The target is a periplasmic heavy metal sensor from Verrucomicrobiota, possibly just one domain of it.

Target sequence: MKKSLLFALALGAALACSPSTQAQEKKEGRGRQTVEERMKQLSEALKLTDEQKAKLEPILKEEGEKLRAIFGDANASREEKGKKMQEARKDIAAKVKAVLTPEQAEKYEKLQAEIAAKRKKQ

Starting antibody Fv, numbered sequentially along each chain: VH: EVQLVQSGAEVKKPGDSLKISCKGSGYDFTEYYIGWVRQKPGKGLEWMGIINPRFSIIRYSPSSLGQVSISVDKSISTAYLQWSSLKASDTAMYYCARTFSIFLGSYPIRRIDYWGQGTLVTVSS VL: QSVLTQPPSVSAAPGQKVTISCSGSNSNIRYYFVSWYQQLPETAPKLLIYEMGDRASGIPDRFSGSKSGTSATLGITGLQTGDEADYYCGTYDESTETYVFGTGTKVTVL

Computed backbone of the complex, before any changes:
Amino acid sequence: MKKSLLFALALGAALACSPSTQAQEKKEGRGRQTVEERMKQLSEALKLTDEQKAKLEPILKEEGEKLRAIFGDANASREEKGKKMQEARKDIAAKVKAVLTPEQAEKYEKLQAEIAAKRKKQ
Amino acid sequence: EVQLVQSGAEVKKPGDSLKISCKGSGYDFTEYYIGWVRQKPGKGLEWMGIINPRFSIIRYSPSSLGQVSISVDKSISTAYLQWSSLKASDTAMYYCARTFSIFLGSYPIRRIDYWGQGTLVTVSS
Amino acid sequence: QSVLTQPPSVSAAPGQKVTISCSGSNSNIRYYFVSWYQQLPETAPKLLIYEMGDRASGIPDRFSGSKSGTSATLGITGLQTGDEADYYCGTYDESTETYVFGTGTKVTVL
Repeated sequence: MKKSLLFALALGAALACSPSTQAQEKKEGRGRQTVEERMKQLSEALKLTDEQKAKLEPILKEEGEKLRAIFGDANASREEKGKKMQEARKDIAAKVKAVLTPEQAEKYEKLQAEIAAKRKKQ
Repeated sequence: EVQLVQSGAEVKKPGDSLKISCKGSGYDFTEYYIGWVRQKPGKGLEWMGIINPRFSIIRYSPSSLGQVSISVDKSISTAYLQWSSLKASDTAMYYCARTFSIFLGSYPIRRIDYWGQGTLVTVSS
Repeated sequence: QSVLTQPPSVSAAPGQKVTISCSGSNSNIRYYFVSWYQQLPETAPKLLIYEMGDRASGIPDRFSGSKSGTSATLGITGLQTGDEADYYCGTYDESTETYVFGTGTKVTVL
């Protein structure tokens, strides 16, 4: 009786706890709506080409995943999360600007500065 | 001062169309999302959906998708909630609400900091 | 099927303390800020507490908020008759990709 349950649980648990497959599909589907809205924001402000949008999409997905992971880290202090958030934003900004023209990069920095100022004001 | 002023109470019959309004003042209307919240008689608050007024990007709750339309007219700082065919179950108080998030165009809402006074919609035979 | 669950009611005598729980999940409270809203009788809701327990403008410090794991708590000390209201938690929910409210708690002052 007990040994047959252990056999079934061992097989089921190993397959059910395979996070790489589930997490990958879940991340892709879960981040799509947020990336779409951010792409529209950037495209309107910067007048992005279709080629630029295609290059930016994976970068915006990466940003969303990084920020969510930092925010949800139960082991990090508020100060540690703030530092990691700033580092992640810096890294993402560098990647975004590499896709942009110099003129677009200036507008991007202005937009990000406005968002940061509004966040501190609150 | 920030204000959200809604259109007046409505008494309607099933099948009627209706468009209610929410006018924002005292702030840059395009910097904040506008959400809609329903409260049926004797019940709790129910989120209906949100619009980014700058880009007209709309997200509906599952219960509201296909049931109502959210829109804005930026030129007069006004958001709308609209039904093409009302049902008796649409009887409720409807609030508009200003929301805050980290980025313009970002959708995790962090809070609702200002509410309209509400529009009572009564739908009965 | 409520995403955020609250007790339906709590009560206490004037001057006492009440706490209101808001139970959520990994799709909401675990990752996102929780706000609290007060709805006095016959009025629109208003923001009470947000983010890391911050009080909205004009809210006295006898109102406090916190969260841990997948749950959030509103505390009210020095309970007054003017605190009789319905209280709602609210947060973003990833599973529906929309904002959600708790089921609501009526506070009665005895």

All structures and binding effects here are computed rather than measured, so they could be mistaken.

Round 1 is L:p.Arg30Ser (L: and H: mark the binder's light and heavy chains, and unprefixed residues are the target's). This CDR-L1 arginine hydrogen-bonds to the Gly72 backbone. If the binder takes on the mutation, its engagement is expected to be preserved. The pose shifts and serine finds no lasting contact, so that bond looks dispensable. The starting design remains the template, the best design so far.

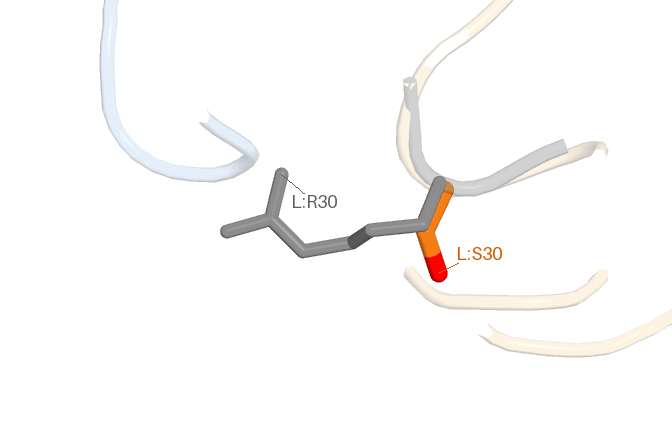
L:p.Arg30Ser, with no target residue close enough to draw; close-ups show old side chains in gray, new ones in orange and target residues in blue. Dashes in these pictures mark polar contacts in a single prediction; the text follows the consensus of the predictions, so the two can differ.

Round 2 tries L:p.Tyr31Arg next door, where the tyrosine rests against Arg68 and Gly72. Should the binder carry it, predicted affinity falls, and the template stays. No reliable pose emerges, but losing the ring and putting a positive charge beside Arg68 are both plausible costs.

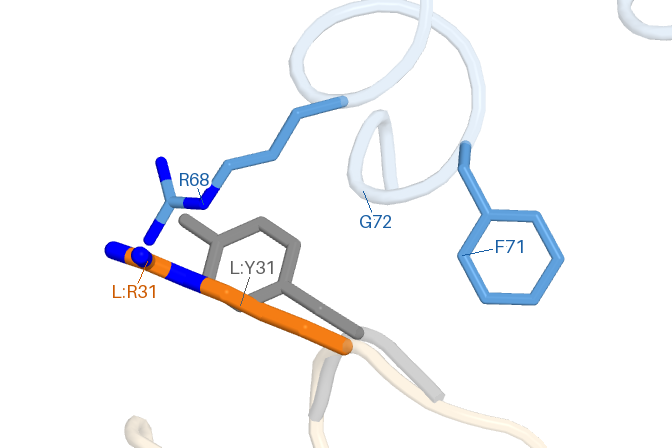
L:p.Tyr31Arg laid onto the template's pose, with Arg68, Phe71 and Gly72.

Round 3, H:p.Glu31Gln, changes a CDR-H1 glutamate that grazes Lys118. The predicted effect is that binding gets neither stronger nor weaker. Glutamine hydrogen-bonds to Lys118, while a shifted pose brings H:Arg110 near the like-charged Arg119, perhaps cancelling any gain. The glutamate stays.

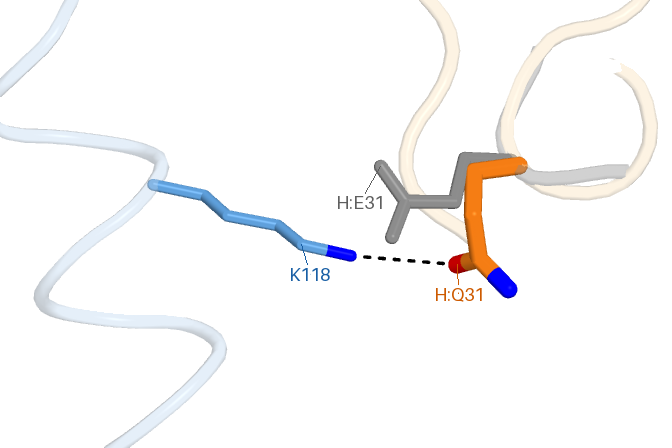
H:p.Glu31Gln beside Lys118, with the old binder laid onto the new pose.

Round 4 combines H:p.Ser106Asn + L:p.Phe33Val. The CDR-H3 serine only brushes Glu37, and the CDR-L1 phenylalanine packs against Phe71. Compared with the template, predicted binding is judged worse, so neither is kept. The pose is uncertain. Losing the aromatic pairing is a reasonable suspect, though the two effects can't be separated.

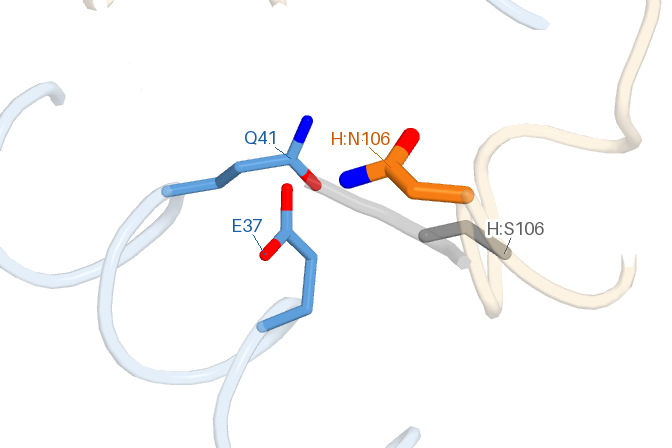
H:p.Ser106Asn with Glu37 and Gln41.

Round 5 is H:p.Phe103Tyr + L:p.Glu94Tyr. The CDR-H3 phenylalanine lightly contacts Arg38, Gln41, Glu63 and Leu67, while the CDR-L3 glutamate forms salt bridges with Arg30 and Arg68. The variant is predicted to engage less strongly than the template and is dropped. There is no dependable pose. Tyrosine cannot replace those salt bridges, but the added hydroxyl at H:103 could also contribute.

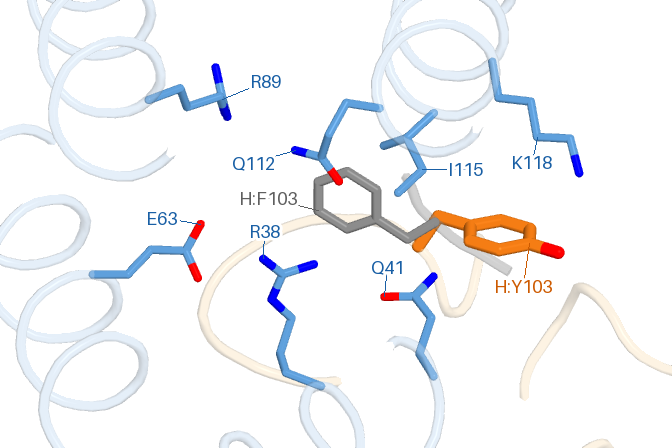
H:p.Phe103Tyr amid target residues including Arg38, Gln41, Glu63 and Ile115.

Round 6 pairs H:p.Gly105Ser + L:p.Tyr31Glu. The CDR-H3 glycine skims Glu37 and Gln41, and the tyrosine lies on Arg68 and Gly72. When both are applied, contact is expected to weaken, so the template stands. The variant cannot be placed with confidence. Neither charge has helped at L:31, which suggests the ring matters, although replacing a flexible glycine may hurt too.

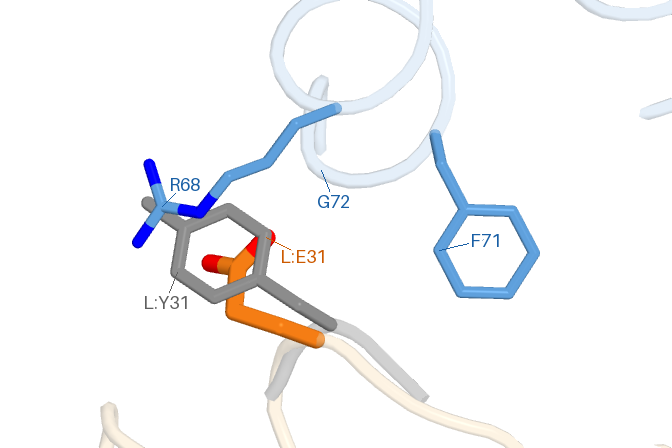
L:p.Tyr31Glu laid onto the template's pose, with Arg68, Phe71 and Gly72.

Round 7 brings H:p.Tyr32Glu + H:p.Phe103Leu. The CDR-H1 tyrosine just reaches Gln122, and the phenylalanine has the loose contacts seen in round 5. If the binder takes on both, modelled engagement is enhanced, making this the new template. In a shifted pose, H:Leu103 packs against Ile115 and L:Met52 gains Lys81, while H:Glu32 has no stable partner. A smaller hydrophobic side chain may seat the loop better, but the credit belongs to the pair.

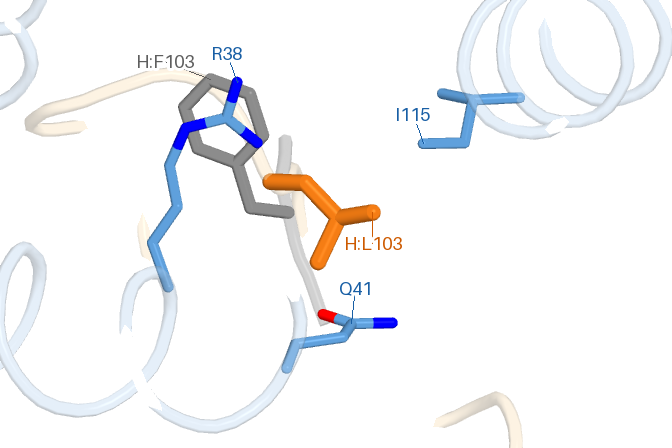
H:p.Phe103Leu with Arg38, Gln41 and Ile115, the old binder laid onto the new pose.

Round 8 is H:p.Phe55Glu + H:p.Tyr107Asn. The CDR-H2 phenylalanine covers Lys40, Gln41 and Glu44, and the CDR-H3 tyrosine sits on Leu67 and Phe71. Should the binder carry both, predicted affinity falls sharply, and the pair is discarded. No trustworthy pose results. Two packing rings become small polar groups, one an acid near Glu44, so either could be responsible.

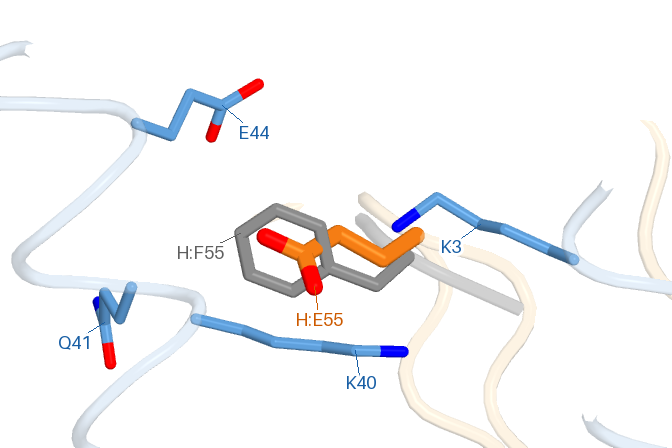
H:p.Phe55Glu laid onto the template's pose, with Lys3, Lys40, Gln41 and Glu44.

Round 9 tests H:p.Phe55Leu alone, at the same patch of Lys40, Gln41 and Glu44. The predicted effect is that binding gets stronger, and the mutation joins the template. Leucine keeps all three contacts, suggesting that the site wants a nonpolar group but needs no ring. As the pose shifts, L:Glu97 gains hydrogen bonds to the Arg32 and Gln33 backbone, while H:Arg54 loses its salt bridge to Glu44 and H:Arg59 its hydrogen bond to Gln33.

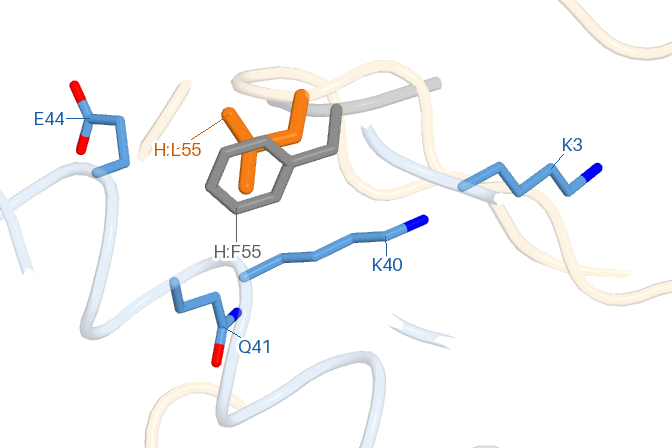
H:p.Phe55Leu with Lys3, Lys40, Gln41 and Glu44.

Round 10 makes H:p.Arg110Glu + H:p.Ile112Phe in CDR-H3. The arginine sits near the like-charged Arg89 and Arg119, and the isoleucine has no regular target contact. Predicted binding is judged better than the template's, so both carry forward. H:Glu110 forms a salt bridge with Arg119, while H:Phe112 still has no partner. The pose moves, with H:Leu103 gaining Arg38 and Leu111, and H:Tyr33 losing Glu37. Turning repulsion into attraction is the simplest explanation, though it is not tested alone.

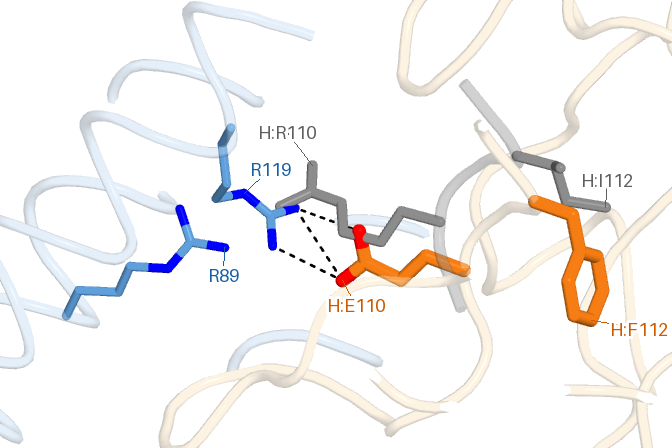
H:p.Arg110Glu + H:p.Ile112Phe with Arg89 and Arg119.

Round 11 is L:p.Tyr31Glu + L:p.Asp54Glu. The tyrosine still lies against Arg68 and Gly72, and the CDR-L2 aspartate forms a salt bridge with Arg78. The variant is predicted to engage far less strongly than the template, which stays. Its pose is unreliable. The result again fits a need for the L:31 ring, and the longer acid might also misplace the Arg78 bridge.

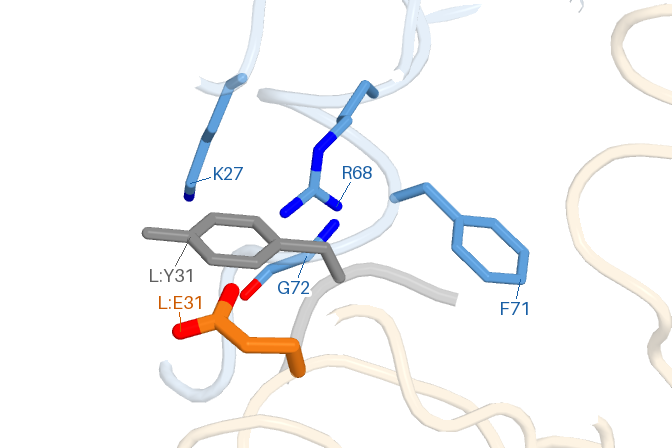
L:p.Tyr31Glu with Lys27, Arg68, Phe71 and Gly72.

Round 12, L:p.Glu97Ile, replaces a CDR-L3 glutamate that hydrogen-bonds to the Gly31 backbone and leans on Gln33. When it is applied, contact is expected to weaken greatly, so it is not kept. Isoleucine packs against Arg30 in a shifted pose, and H:Arg59 loses Gln33 and Thr34. The glutamate probably anchors this stretch through backbone hydrogen bonding, which a hydrocarbon side chain cannot offer.

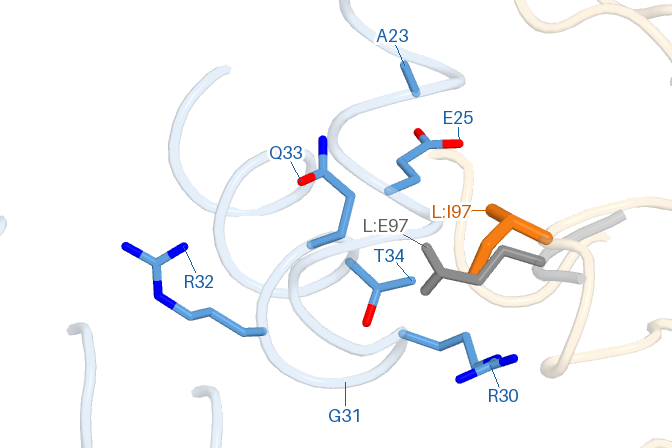
L:p.Glu97Ile with target residues including Arg30, Gly31, Gln33 and Thr34.

Round 13 is L:p.Tyr99Thr, at a CDR-L3 position with no persistent target contact. If the binder takes it on, engagement is expected to be enhanced, and the template is updated. Threonine has no partner either. H:Tyr33 regains Glu37 and H:Leu103 packs against Arg38, while a few other contacts disappear. The effect looks indirect, and the contacts don't really explain it.

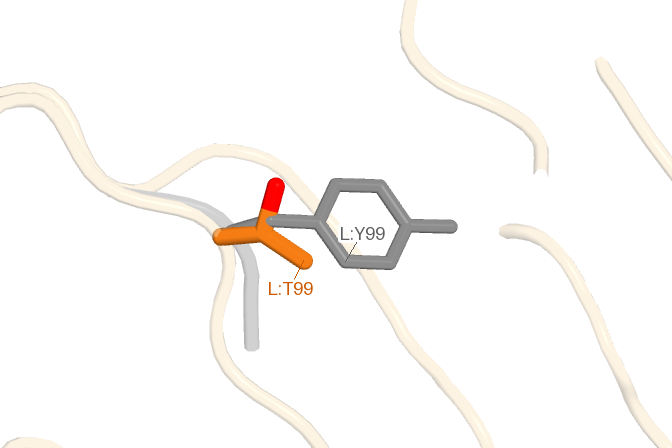
L:p.Tyr99Thr, with no target residue near enough to draw.

Round 14 combines H:p.Ser106Asp + L:p.Tyr32Arg. The serine now hydrogen-bonds to the Leu60 backbone and, through its own backbone, to Glu63. The CDR-L1 tyrosine packs against Arg68. Should the binder carry both, predicted affinity falls, and neither is kept. Aspartate forms salt bridges with Arg89 and Arg119, but the new arginine sits near Arg68. That repulsion, the lost ring or the lost serine bonds may outweigh the bridges.

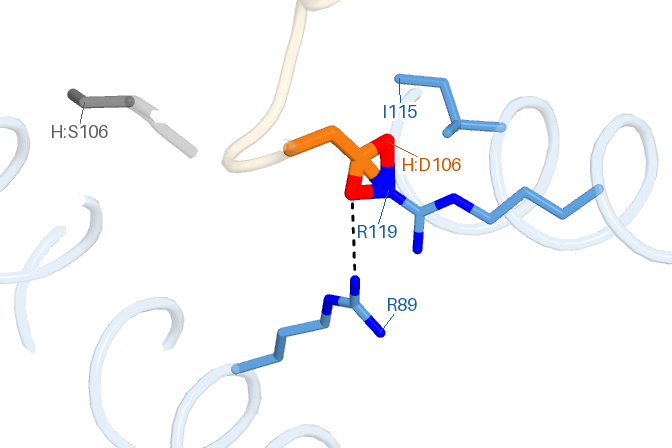
H:p.Ser106Asp with Arg89, Ile115 and Arg119, the old binder laid onto the new pose.

Round 15 tries L:p.Met52Asp in CDR-L2. The methionine touches Phe71, Arg78 and Lys81, with a backbone hydrogen bond to Arg78. The computed effect is no real change in binding, so methionine stays. Aspartate holds none of these contacts, which suggests they add little, or that having an acid near basic residues compensates.

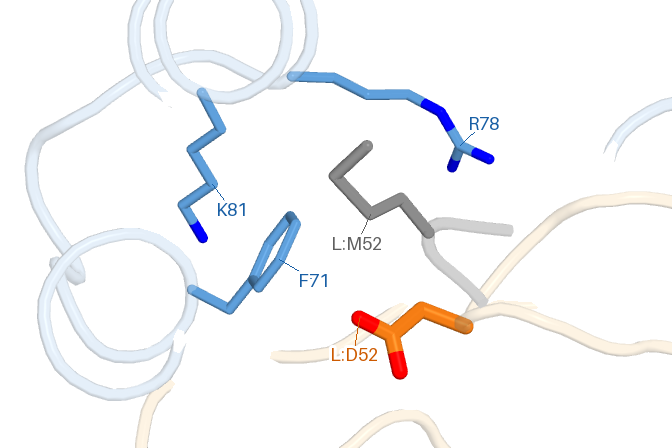
L:p.Met52Asp with Phe71, Arg78 and Lys81.

Round 16, H:p.Tyr107Asp, replaces the ring lying across Leu67, Arg68 and Phe71. Predicted binding is judged far worse than the template's, and the tyrosine stays. The pose shifts, aspartate pairs with Arg89 and Arg119, and H:Leu104 loses Leu67. Salt bridges apparently cannot make up for uncovering this hydrophobic patch, which also fits round 8.

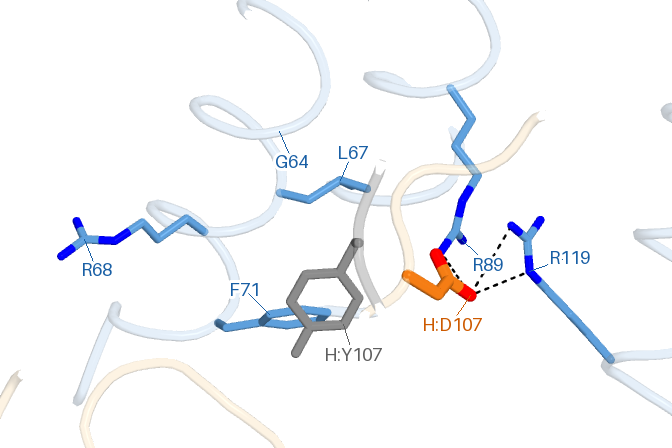
H:p.Tyr107Asp with target residues including Leu67, Phe71, Arg89 and Arg119.

Round 17 is H:p.Arg111Tyr, where the CDR-H3 arginine rests on Gln122. The variant is predicted to engage about as strongly as the template, which is retained. Tyrosine keeps the packing and adds a hydrogen bond to Gln122. Other contacts come and go, including the loss of the H:Glu31 salt bridge to Lys118, so the changes may balance out.

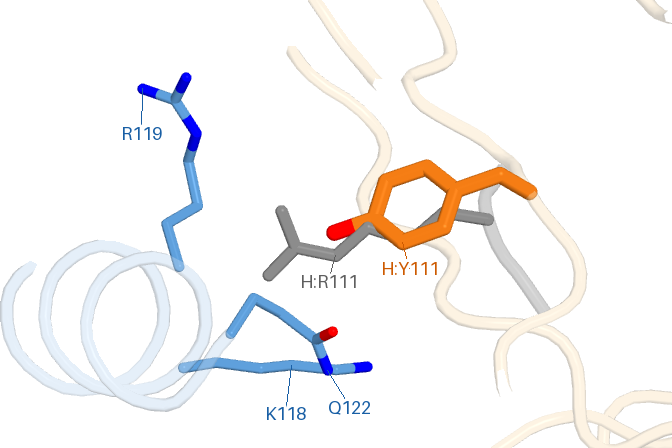
H:p.Arg111Tyr with Lys118, Arg119 and Gln122.

The best design overall is the round 13 template, carrying H:p.Tyr32Glu + H:p.Phe55Leu + H:p.Phe103Leu + H:p.Arg110Glu + H:p.Ile112Phe + L:p.Tyr99Thr. It is predicted to bind far better than the start, with a confidently modelled interface.

Final sequence: VH: EVQLVQSGAEVKKPGDSLKISCKGSGYDFTEEYIGWVRQKPGKGLEWMGIINPRLSIIRYSPSSLGQVSISVDKSISTAYLQWSSLKASDTAMYYCARTFSILLGSYPIERFDYWGQGTLVTVSS VL: QSVLTQPPSVSAAPGQKVTISCSGSNSNIRYYFVSWYQQLPETAPKLLIYEMGDRASGIPDRFSGSKSGTSATLGITGLQTGDEADYYCGTYDESTETTVFGTGTKVTVL

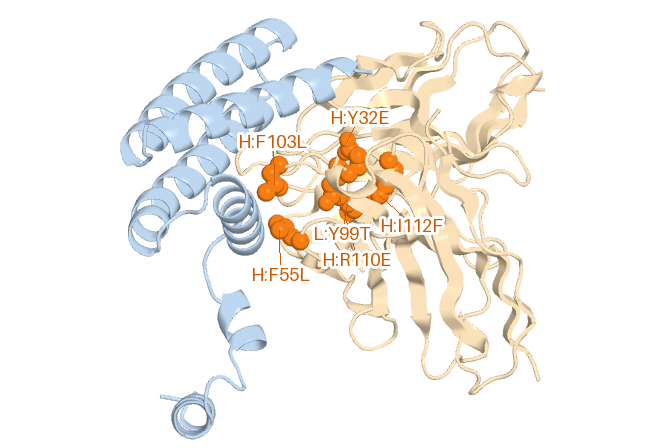
The final complex, target in pale blue and binder in pale orange, with side chains that differ from the start as orange spheres.

For this target, the predictions favor aromatic cover over Leu67, Arg68, Phe71 and Gly72. The evidence is clearest for H:Tyr107 and L:Tyr31, with L:Tyr32 and L:Phe33 tested only in pairs. Leucine suits H:55, against Lys40, Gln41 and Glu44. It also appears to suit H:103, which ends up on Thr34, Glu37 and Arg38.

Around that packing, the predictions favor acids facing a largely basic surface. L:Glu97 holds the backbone near Gln33, L:Glu94 meets Arg30 and Arg68, L:Asp54 meets Arg78, and H:Glu31 and H:Glu32 meet Lys118. Glutamate also looks preferable at H:110, although in the final model it is L:Glu51 that bridges Arg119. L:30, L:52, H:31 and H:111 each tolerate the substitution tried.

The predictions argue against placing arginine near Arg68, Arg89 or Arg119, making L:97 hydrophobic, or trading the tyrosines at H:107 and L:31 for charged groups, even where new salt bridges are on offer.